Mutating a minibinder against a bacterial SCP2 domain-containing protein

The target was a bacterial SCP2 domain-containing protein, with this sequence: MIRKLTEVKKKCIFRGMILFEKIILFFLYRGMKVLYKYDTRIRKEISNWPVGSTIVLAACKSGPYLCIRRVSWGIVRVSSIPNPDILITFKSLEGAFLVFSGQIGIAQAYSQHRFLVKGEIAQVMSIVRCIDLTEGYLFPKIMTKRILRKVPEKQIGSIPVYLHAILGI

The starting binder was: MSLEELEEILKELEEMEKFFEIYEANPELQKLMNEGFEAYLKKELGESSSSSSGAFDKLYKIMKKMVSTAKEIVEKRIEELKSQ

Co-folded model of the target and the binder:
């Protein structure tokens, strides 16, 4: 009885975390897509990715996933990529949540062995830098002050980023 | 951005709002998420009670604000395109 009730609580937390991670990944994608236009560091990183290259960011082995393709004008989200050129897979959903919510930096997560990588390491590190920069825009300094010691410098404010992303300007 | 693309984005945002309505109507889920996240933060950061208390509620408010703001912008743009 007690053990069964504990497992129900774990399943509820797990499912709630999946839903919130999907929302965060949506905004991570939209932010990175628009920052290609407005942040010179992100534009430089993405411009060096081969056109046609594919990237999957997995919160854990079973997902949720962010699947993107490099196109000549930036990046586009796709529904699935079965054999991506770059695969980043977090070892646990909880660890992924800390990174995607901006509680710890993705470089710190890499040094702590929180995710596995497949693909060319120079491109992996370029993607890691882009995620790190984008999270600095998306999440308020209140959360990053508590967890992250270093916040990437912004070249454009977070509200203009969302306005440009949504309006398509 | 085309009207079709804006309407697809609006549908995604509306699905997120349905989740927020379910979450807000469910105090047990709110308690479980806050306790689970707080426990995980304490594990990763040690005993920093003030920095981990209510952390998930703060993240939730941020996500909700992002969704509501994005929805307002998308709805305004859709209305502008329909009035042309």
């Amino acid at each position: 009885m007690i053990r069964k009730l504990t497992e129900v609580k774990k399943k509820c937390i797990f499912r709630g975390m999946i839903l919130f991670e999907k929302i965060i990944l949506f905004f991570l994608y939209r932010g990175m897509k628009v920052l290609y236009k407005y942040d010179t560091r992100i534009r430089k990183e993405i411009s060096n990715w081969p056109v046609g290259s594919t990237i999957v960011l997995a919160a854990c082995k079973s997902g949720p996933y962010l699947c993107i393709r490099r196109v000549s004008w930036g990046i586009v989200r796709v529904s699935s990529i079965p054999n991506p050129d770059i695969l980043i897979t977090f070892k646990s959903l909880e660890g992924a949540f800390l990174v995607f919510s901006g509680q710890i930096g993705i470089a710190q997560a890499y040094s702590q062995h929180r995710f596995l990588v497949k693909g060319e390491i120079a491109q992996v590190m370029s993607i890691v830098r882009c995620i790190d920069l984008t999270e600095g825009y998306l999440f308020p300094k209140i959360m990053t002050k508590r967890i992250l010691r270093k916040v990437p410098e912004k070249q454009i404010g977070s509200i203009p980023v969302y306005l440009h992303a949504i309006l398509g300007i | 951005m085309s009207l079709e693309e804006l309407e697809e984005i609006l549908k995604e945002l509306e699905e997120m709002e349905k989740f927020f309505e379910i979450y807000e109507a469910n105090p047990e889920l709110q308690k479980l998420m806050n306790e689970g996240f707080e426990a995980y933060l304490k594990k990763e950061l040690g005993e920093s009670s003030s920095s981990s208390s209510g952390a998930f509620d703060k993240l939730y408010k941020i996500m909700k604000k992002m969704v509501s703001t994005a929805k307002e912008i998308v709805e305004k743009r859709i209305e502008e395109l329909k009035s042309q």

All structures and binding effects described here were computed, and none was measured.

The first step combined M33→F in the binder's second helix with L59→M in its third, and it scored below the starting design. F33 kept the methionine's contacts with target I13 and G16 and also reached M17 and F20. M59 still lay against target F97 and M143 but exchanged S101 for Q103, while binder E12 lost touch with target F26. Neither mutation could be blamed individually, and the starting design remained the parent sequence.

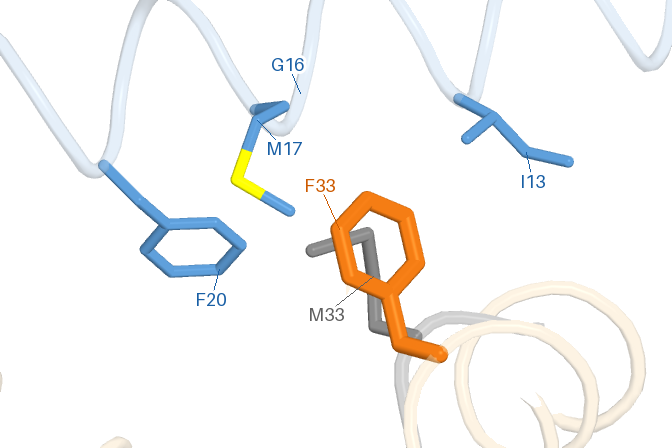
M33→F near target I13, G16, M17 and F20, with the old side chain gray, the new one orange and target residues blue. In every panel, a dashed line is a polar contact in that particular model; the text follows the consensus of the predictions, so the two can differ.

K58→R and L59→P, adjacent in the third helix, were together predicted to be advantageous. K58 had sat near the like charge of target R146, and L59 had rested on target F97, S101 and M143. Neither replacement held a steady contact, and the binder shifted, bringing its I9 onto target F26 and its E15 onto target L19. Proline restricts the backbone and may have encouraged this repositioning, although its effect was not isolated. Both mutations entered the parent sequence.

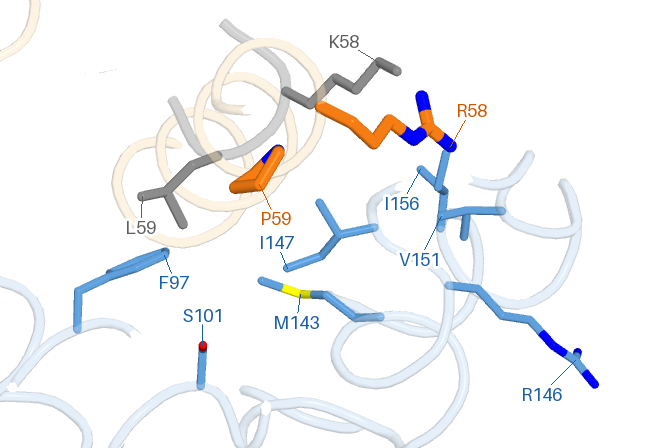
K58→R and L59→P with target F97, S101, M143 and R146.

With F19→Y in the first helix, the binder was predicted to bind more tightly. The phenylalanine had touched target G16, L19, F20 and I23, whereas tyrosine kept only L19 and I23. The binder moved again, its F20 and Y23 settling on target F20 and its L32 on target K9. No hydrogen bond to the target appeared for the new hydroxyl, so the benefit may have come from this reseating. Y19 was carried forward.

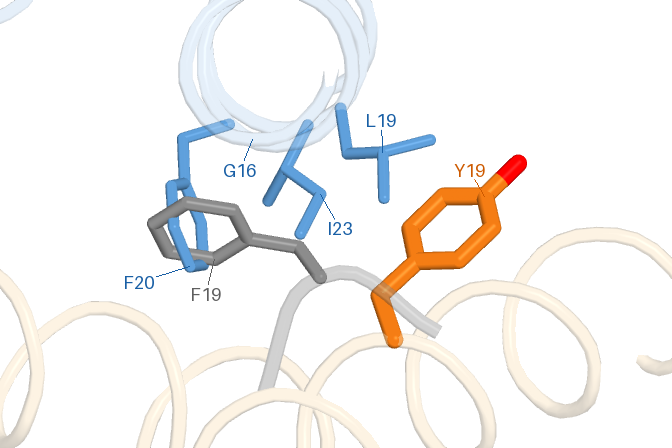
F19→Y with target G16, L19, F20 and I23.

R77→E, late in the binder's third helix, was predicted to be damaging. Arginine and glutamate both leaned on target L167, so the contacts did not explain the decline. The charge reversal may have mattered, but the parent sequence kept its arginine without a clear structural reason.

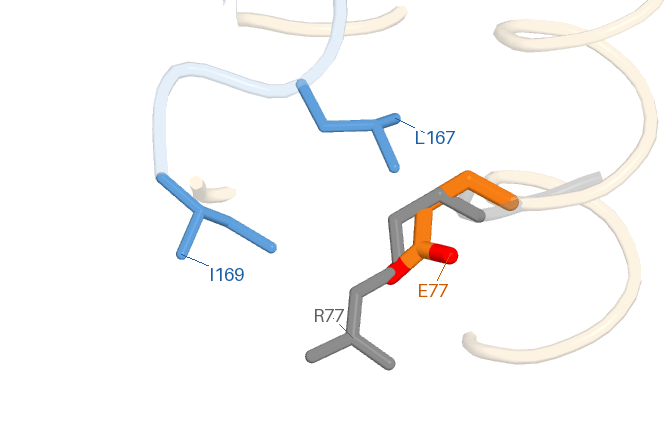
Binder R77→E beside target L167 and I169.

The next step, L41→F in the second helix, scored below the parent sequence. Leucine had lain against target R146, while the phenylalanine met target L98 instead, and binder I62 came away from target P140. The bulkier ring perhaps could not sit where leucine had. L41 stayed.

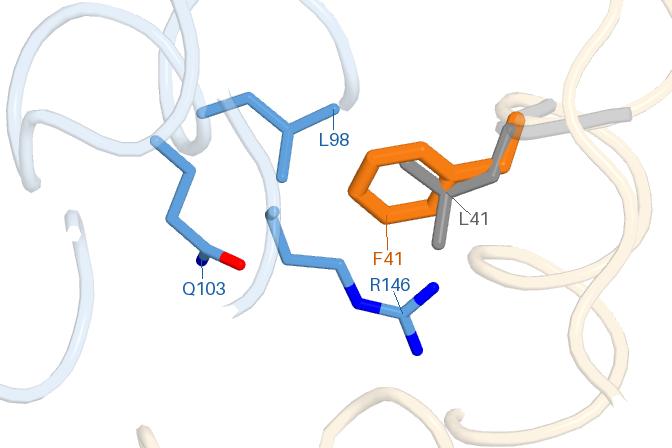
L41→F with target L98, Q103 and R146.

S51→E in a loop and I62→Y in the third helix were predicted to be tolerated as a pair, with essentially no change. Position 51, previously without a steady partner, made a backbone hydrogen bond to target R146. Y62 kept the isoleucine's contacts with target P140 and M143, added F139 and hydrogen bonded to the backbone of L138. Binder L13, however, left target F26. The added interactions brought no net gain, and neither mutation was retained.

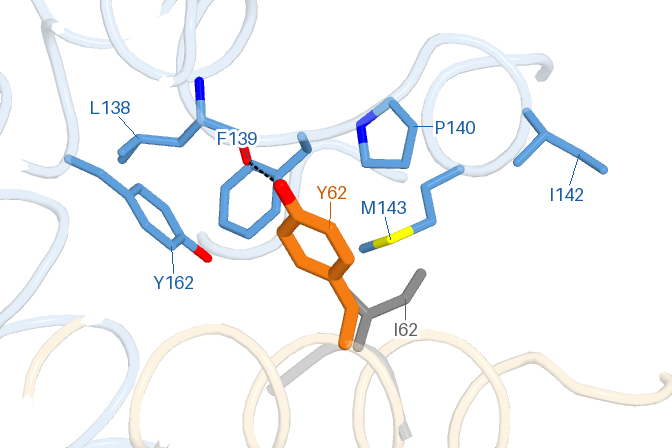
I62→Y with target L138, F139, P140 and M143.

Y40→V in the second helix scored about level with the parent sequence. Tyrosine had covered target E94, G95 and L98 and hydrogen bonded to R114, while valine touched only E94 and L98. Binder F37 picked up target S101 and Q103, and binder F20 and Y23 lost target F20. The ring and its hydrogen bond therefore seemed dispensable, though Y40 was kept.

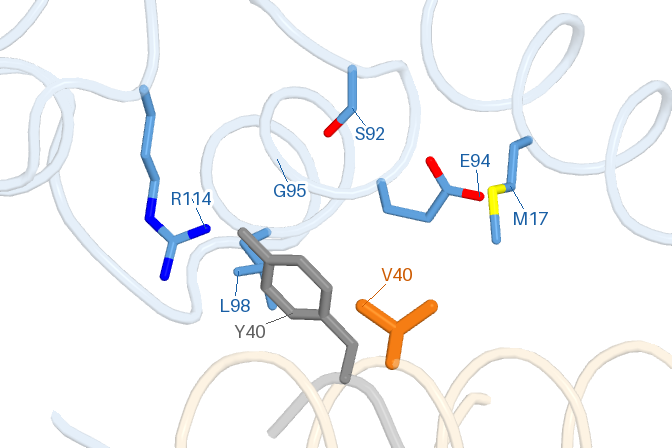
Y40→V with target E94, G95, L98 and R114.

L45→H, also in the second helix, was predicted to be severely damaging. Both side chains rested on target I104, so the contacts alone did not account for the drop. A plausible inference was that this spot favored an aliphatic partner for the isoleucine over a polar ring. The mutation was dropped.

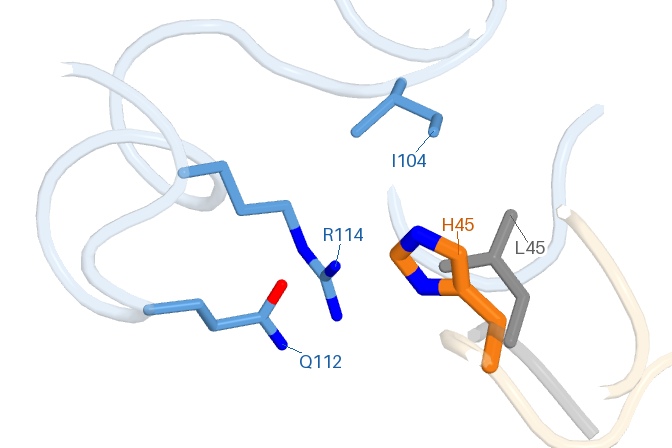
L45→H with target I104, Q112 and R114.

Shortening an acid in the first helix, E12→D, gave a binder predicted to bind more weakly. Glutamate had lain on target F26 and formed a salt bridge with target R77. Aspartate lost the bridge and only grazed the ring. Since the charge was unchanged, reach was probably what counted, and E12 remained.

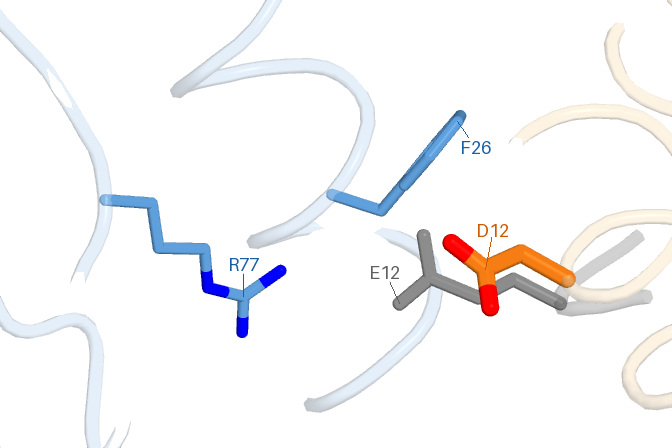
E12→D with target F26 and R77.

The step pairing L13→F in the first helix with P59→M in the third scored far below the parent sequence. F13 touched target F26 as leucine had, but binder E12 and M16 both lost that ring, and binder Y23 lost target F20. P59, which in the parent sequence now rested on target F97, gave way to a methionine facing S101 and M143. Either mutation could have loosened the first helix's packing, and both were discarded.

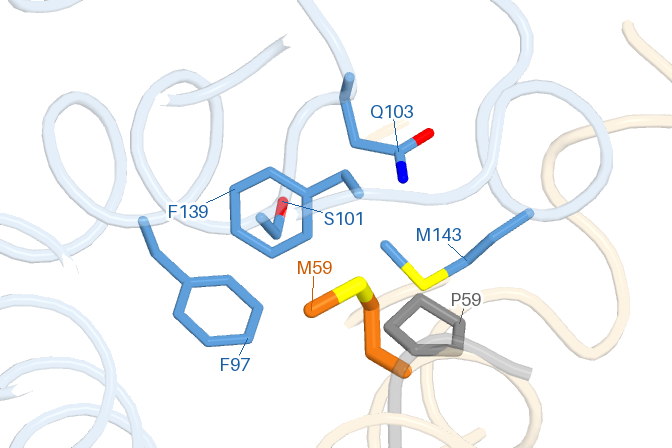
P59→M with target F97, S101 and M143.

L45→P was predicted to weaken binding sharply. The contact with target I104 vanished, binder E44 lost its backbone hydrogen bond to target R114, and binder R58 and I62 left target I142 and P140. Proline may have distorted the second helix. Together with the histidine result, this suggested that the position needed leucine's hydrophobic reach, and L45 was preserved.

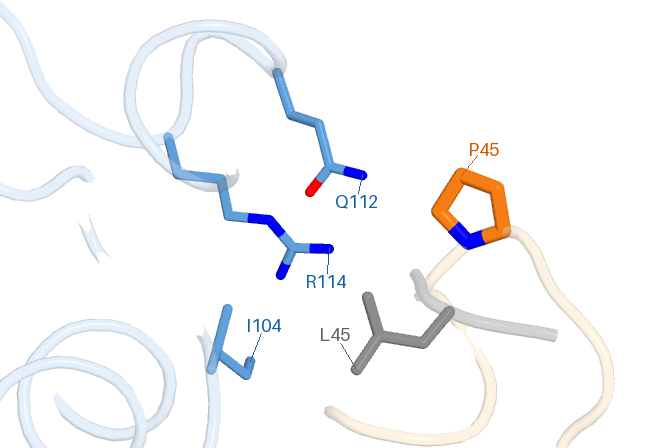
L45→P with target I104, Q112 and R114.

P59→L together with I62→Y scored below the parent sequence. Leucine extended the proline's contact with target F97 to S101 and I147. Y62 again hydrogen bonded to the L138 backbone, and it touched target F139, M143, I156 and I159 but not P140. In the second helix, binder M33 lost target F20, and F37 lost target M17 and E94. Because Y62 had been tolerated in another pairing, removing the proline was the likelier cause, though this was not proven. Neither was adopted.

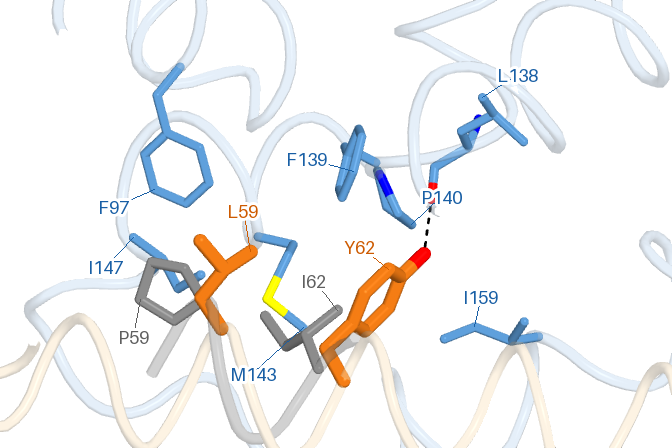
P59→L and I62→Y with target F97, L138, F139, M143, I147 and I159.

The conservative mutation M66→L in the third helix was predicted to be highly damaging. Leucine kept the methionine's contacts with target F27 and F139 and even added Y162, but binder R58 and I62 slipped off target I142 and P140. A flexible, unbranched chain may have fitted among these aromatic rings better than a branched one. The parent sequence kept M66.

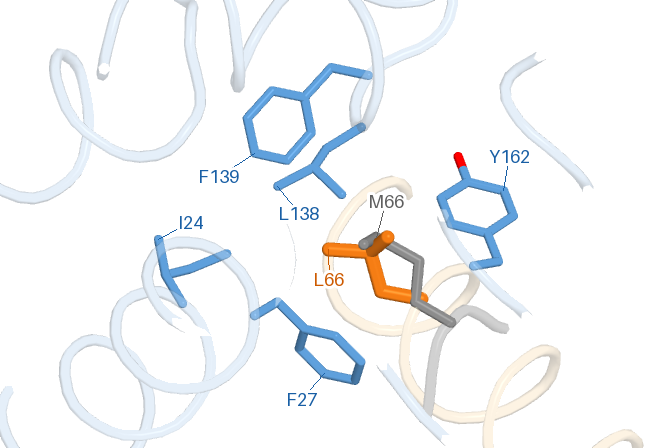
M66→L with target F27, F139 and Y162.

A binder carrying L32→I in the second helix and E47→F in the following loop was predicted to bind more weakly. I32 retained target I13 but lost K9. E47 had packed against target R146 and formed a salt bridge with it, whereas phenylalanine touched target L148 instead. Losing the charge pair was a reasonable explanation, but the mutations were not separated, and both were left behind.

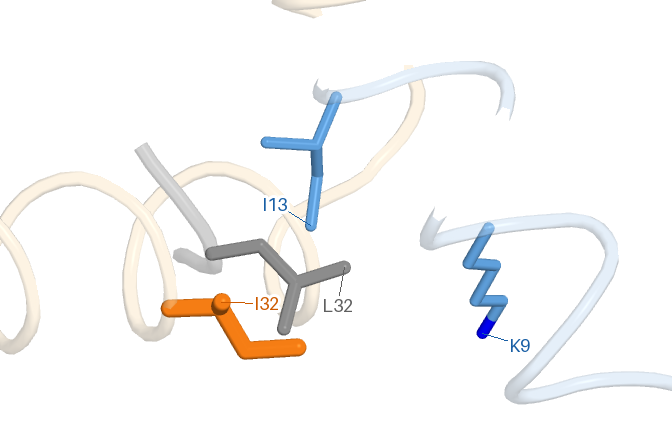
L32→I with target K9 and I13.

Y60→E in the third helix scored far below the parent sequence. Glutamate still touched target F20, but it placed a charge where an aromatic ring had met another. Binder F56 also left target F20 and F97 for L98, and R58 lost target I142. This hydrophobic patch apparently suited an acid poorly, so Y60 stayed.

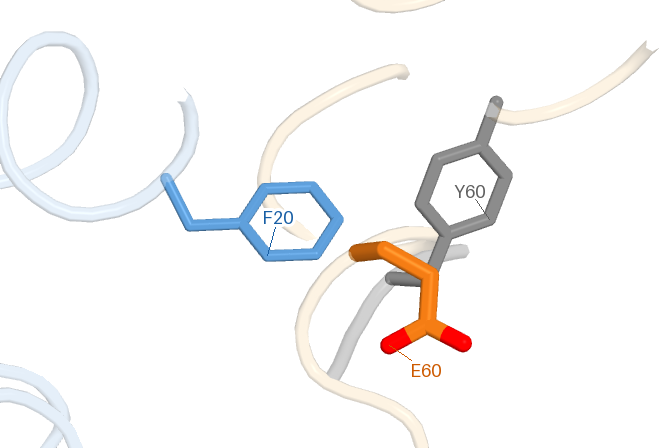
Y60→E beside target F20.

At the binder's N-terminus, M1→Y was predicted to be strongly damaging. Methionine had simply touched target L167. Tyrosine spread over target I166, L167 and G168, hydrogen bonded to R30 and made a backbone hydrogen bond with L167, while binder I62 lost target P140. The richer local contacts did not explain the outcome, and M1 was retained.

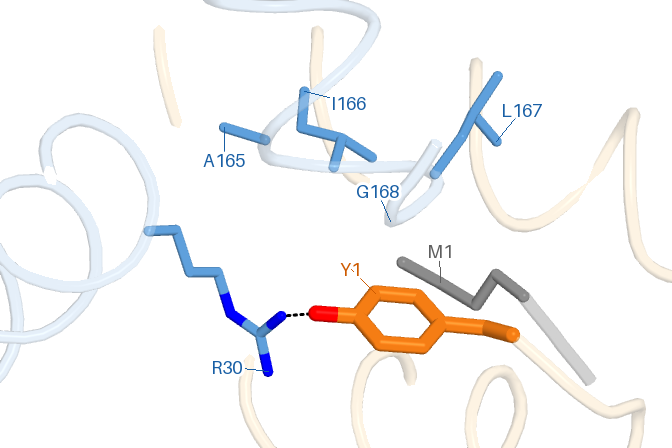
M1→Y with target R30, I166, L167 and G168.

L6→W in the first helix scored below the parent sequence. Leucine had only brushed target L167, and tryptophan reached target I169. Farther away, binder R58 lost target I142, and I62 lost both P140 and M143. Accommodating the large ring may have pulled the third helix off that patch. The mutation was not kept.

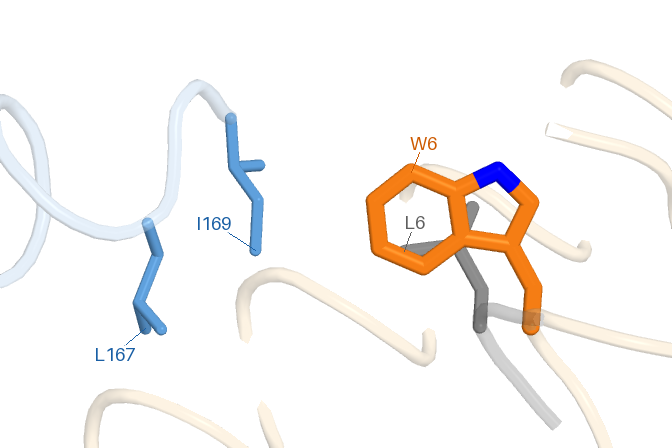
L6→W with target L167 and I169.

Combining L41→F in the second helix with K65→F in the third gave a binder predicted to bind much more weakly. F41 again traded target R146 for L98, and binder R58 lost target I142. Position 65 had no steady target contact as either residue. The drop was larger than for L41→F alone, hinting at a further cost from replacing a surface charge with an unpartnered hydrophobic ring. The parent sequence was unchanged.

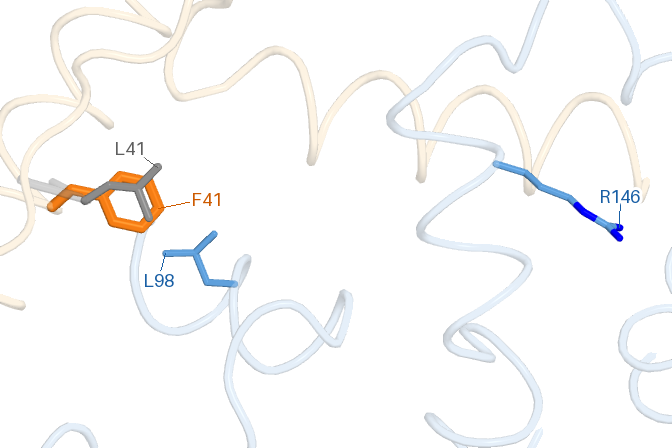
L41→F with target L98 and R146.

The best design overall carried F19→Y, K58→R and L59→P. It scored far above the starting design, and its interface was predicted with confidence. Its sequence was: MSLEELEEILKELEEMEKYFEIYEANPELQKLMNEGFEAYLKKELGESSSSSSGAFDRPYKIMKKMVSTAKEIVEKRIEELKSQ

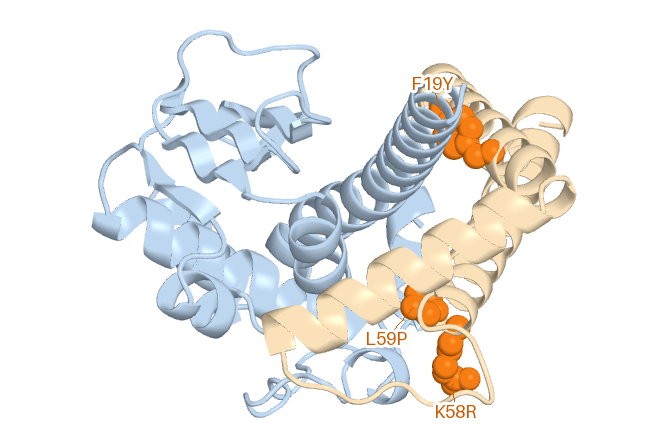
The final complex, with the target pale blue, the binder pale orange and side chains that differ from the start as orange spheres.

The predictions favored a broad hydrophobic face on this target. Binder L13, M16, Y19 and F20 covered the target's L19, F20, I23 and F26. Binder M33 and F37 met target M17, while F56, Y60 and M63 gathered around target F20, and M66, V67 and A70 lay on F27. Many of these were never varied, so their roles rested on contacts alone. The clearest tested preferences were leucine at 45 against target I104, methionine at 66 against F27 and F139, and tyrosine over glutamate at 60 and over phenylalanine at 19. Leucine at 41, methionine at 1 and arginine at 77 also beat their replacements, and proline at 59 was favored, though only tested alongside other mutations.

Among charged residues, the predictions favored a full-length glutamate at binder position 12 to reach target R77, and possibly one at 47 for target R146, whereas position 40 tolerated a smaller side chain. They argued against polar residues or proline at 45, an acid at 60, and large aromatics at 1, 6 or 41. Extra contacts alone were a poor guide, since several lower-scoring designs gained them while binder R58 or I62 lost the target's patch at P140, I142 and M143.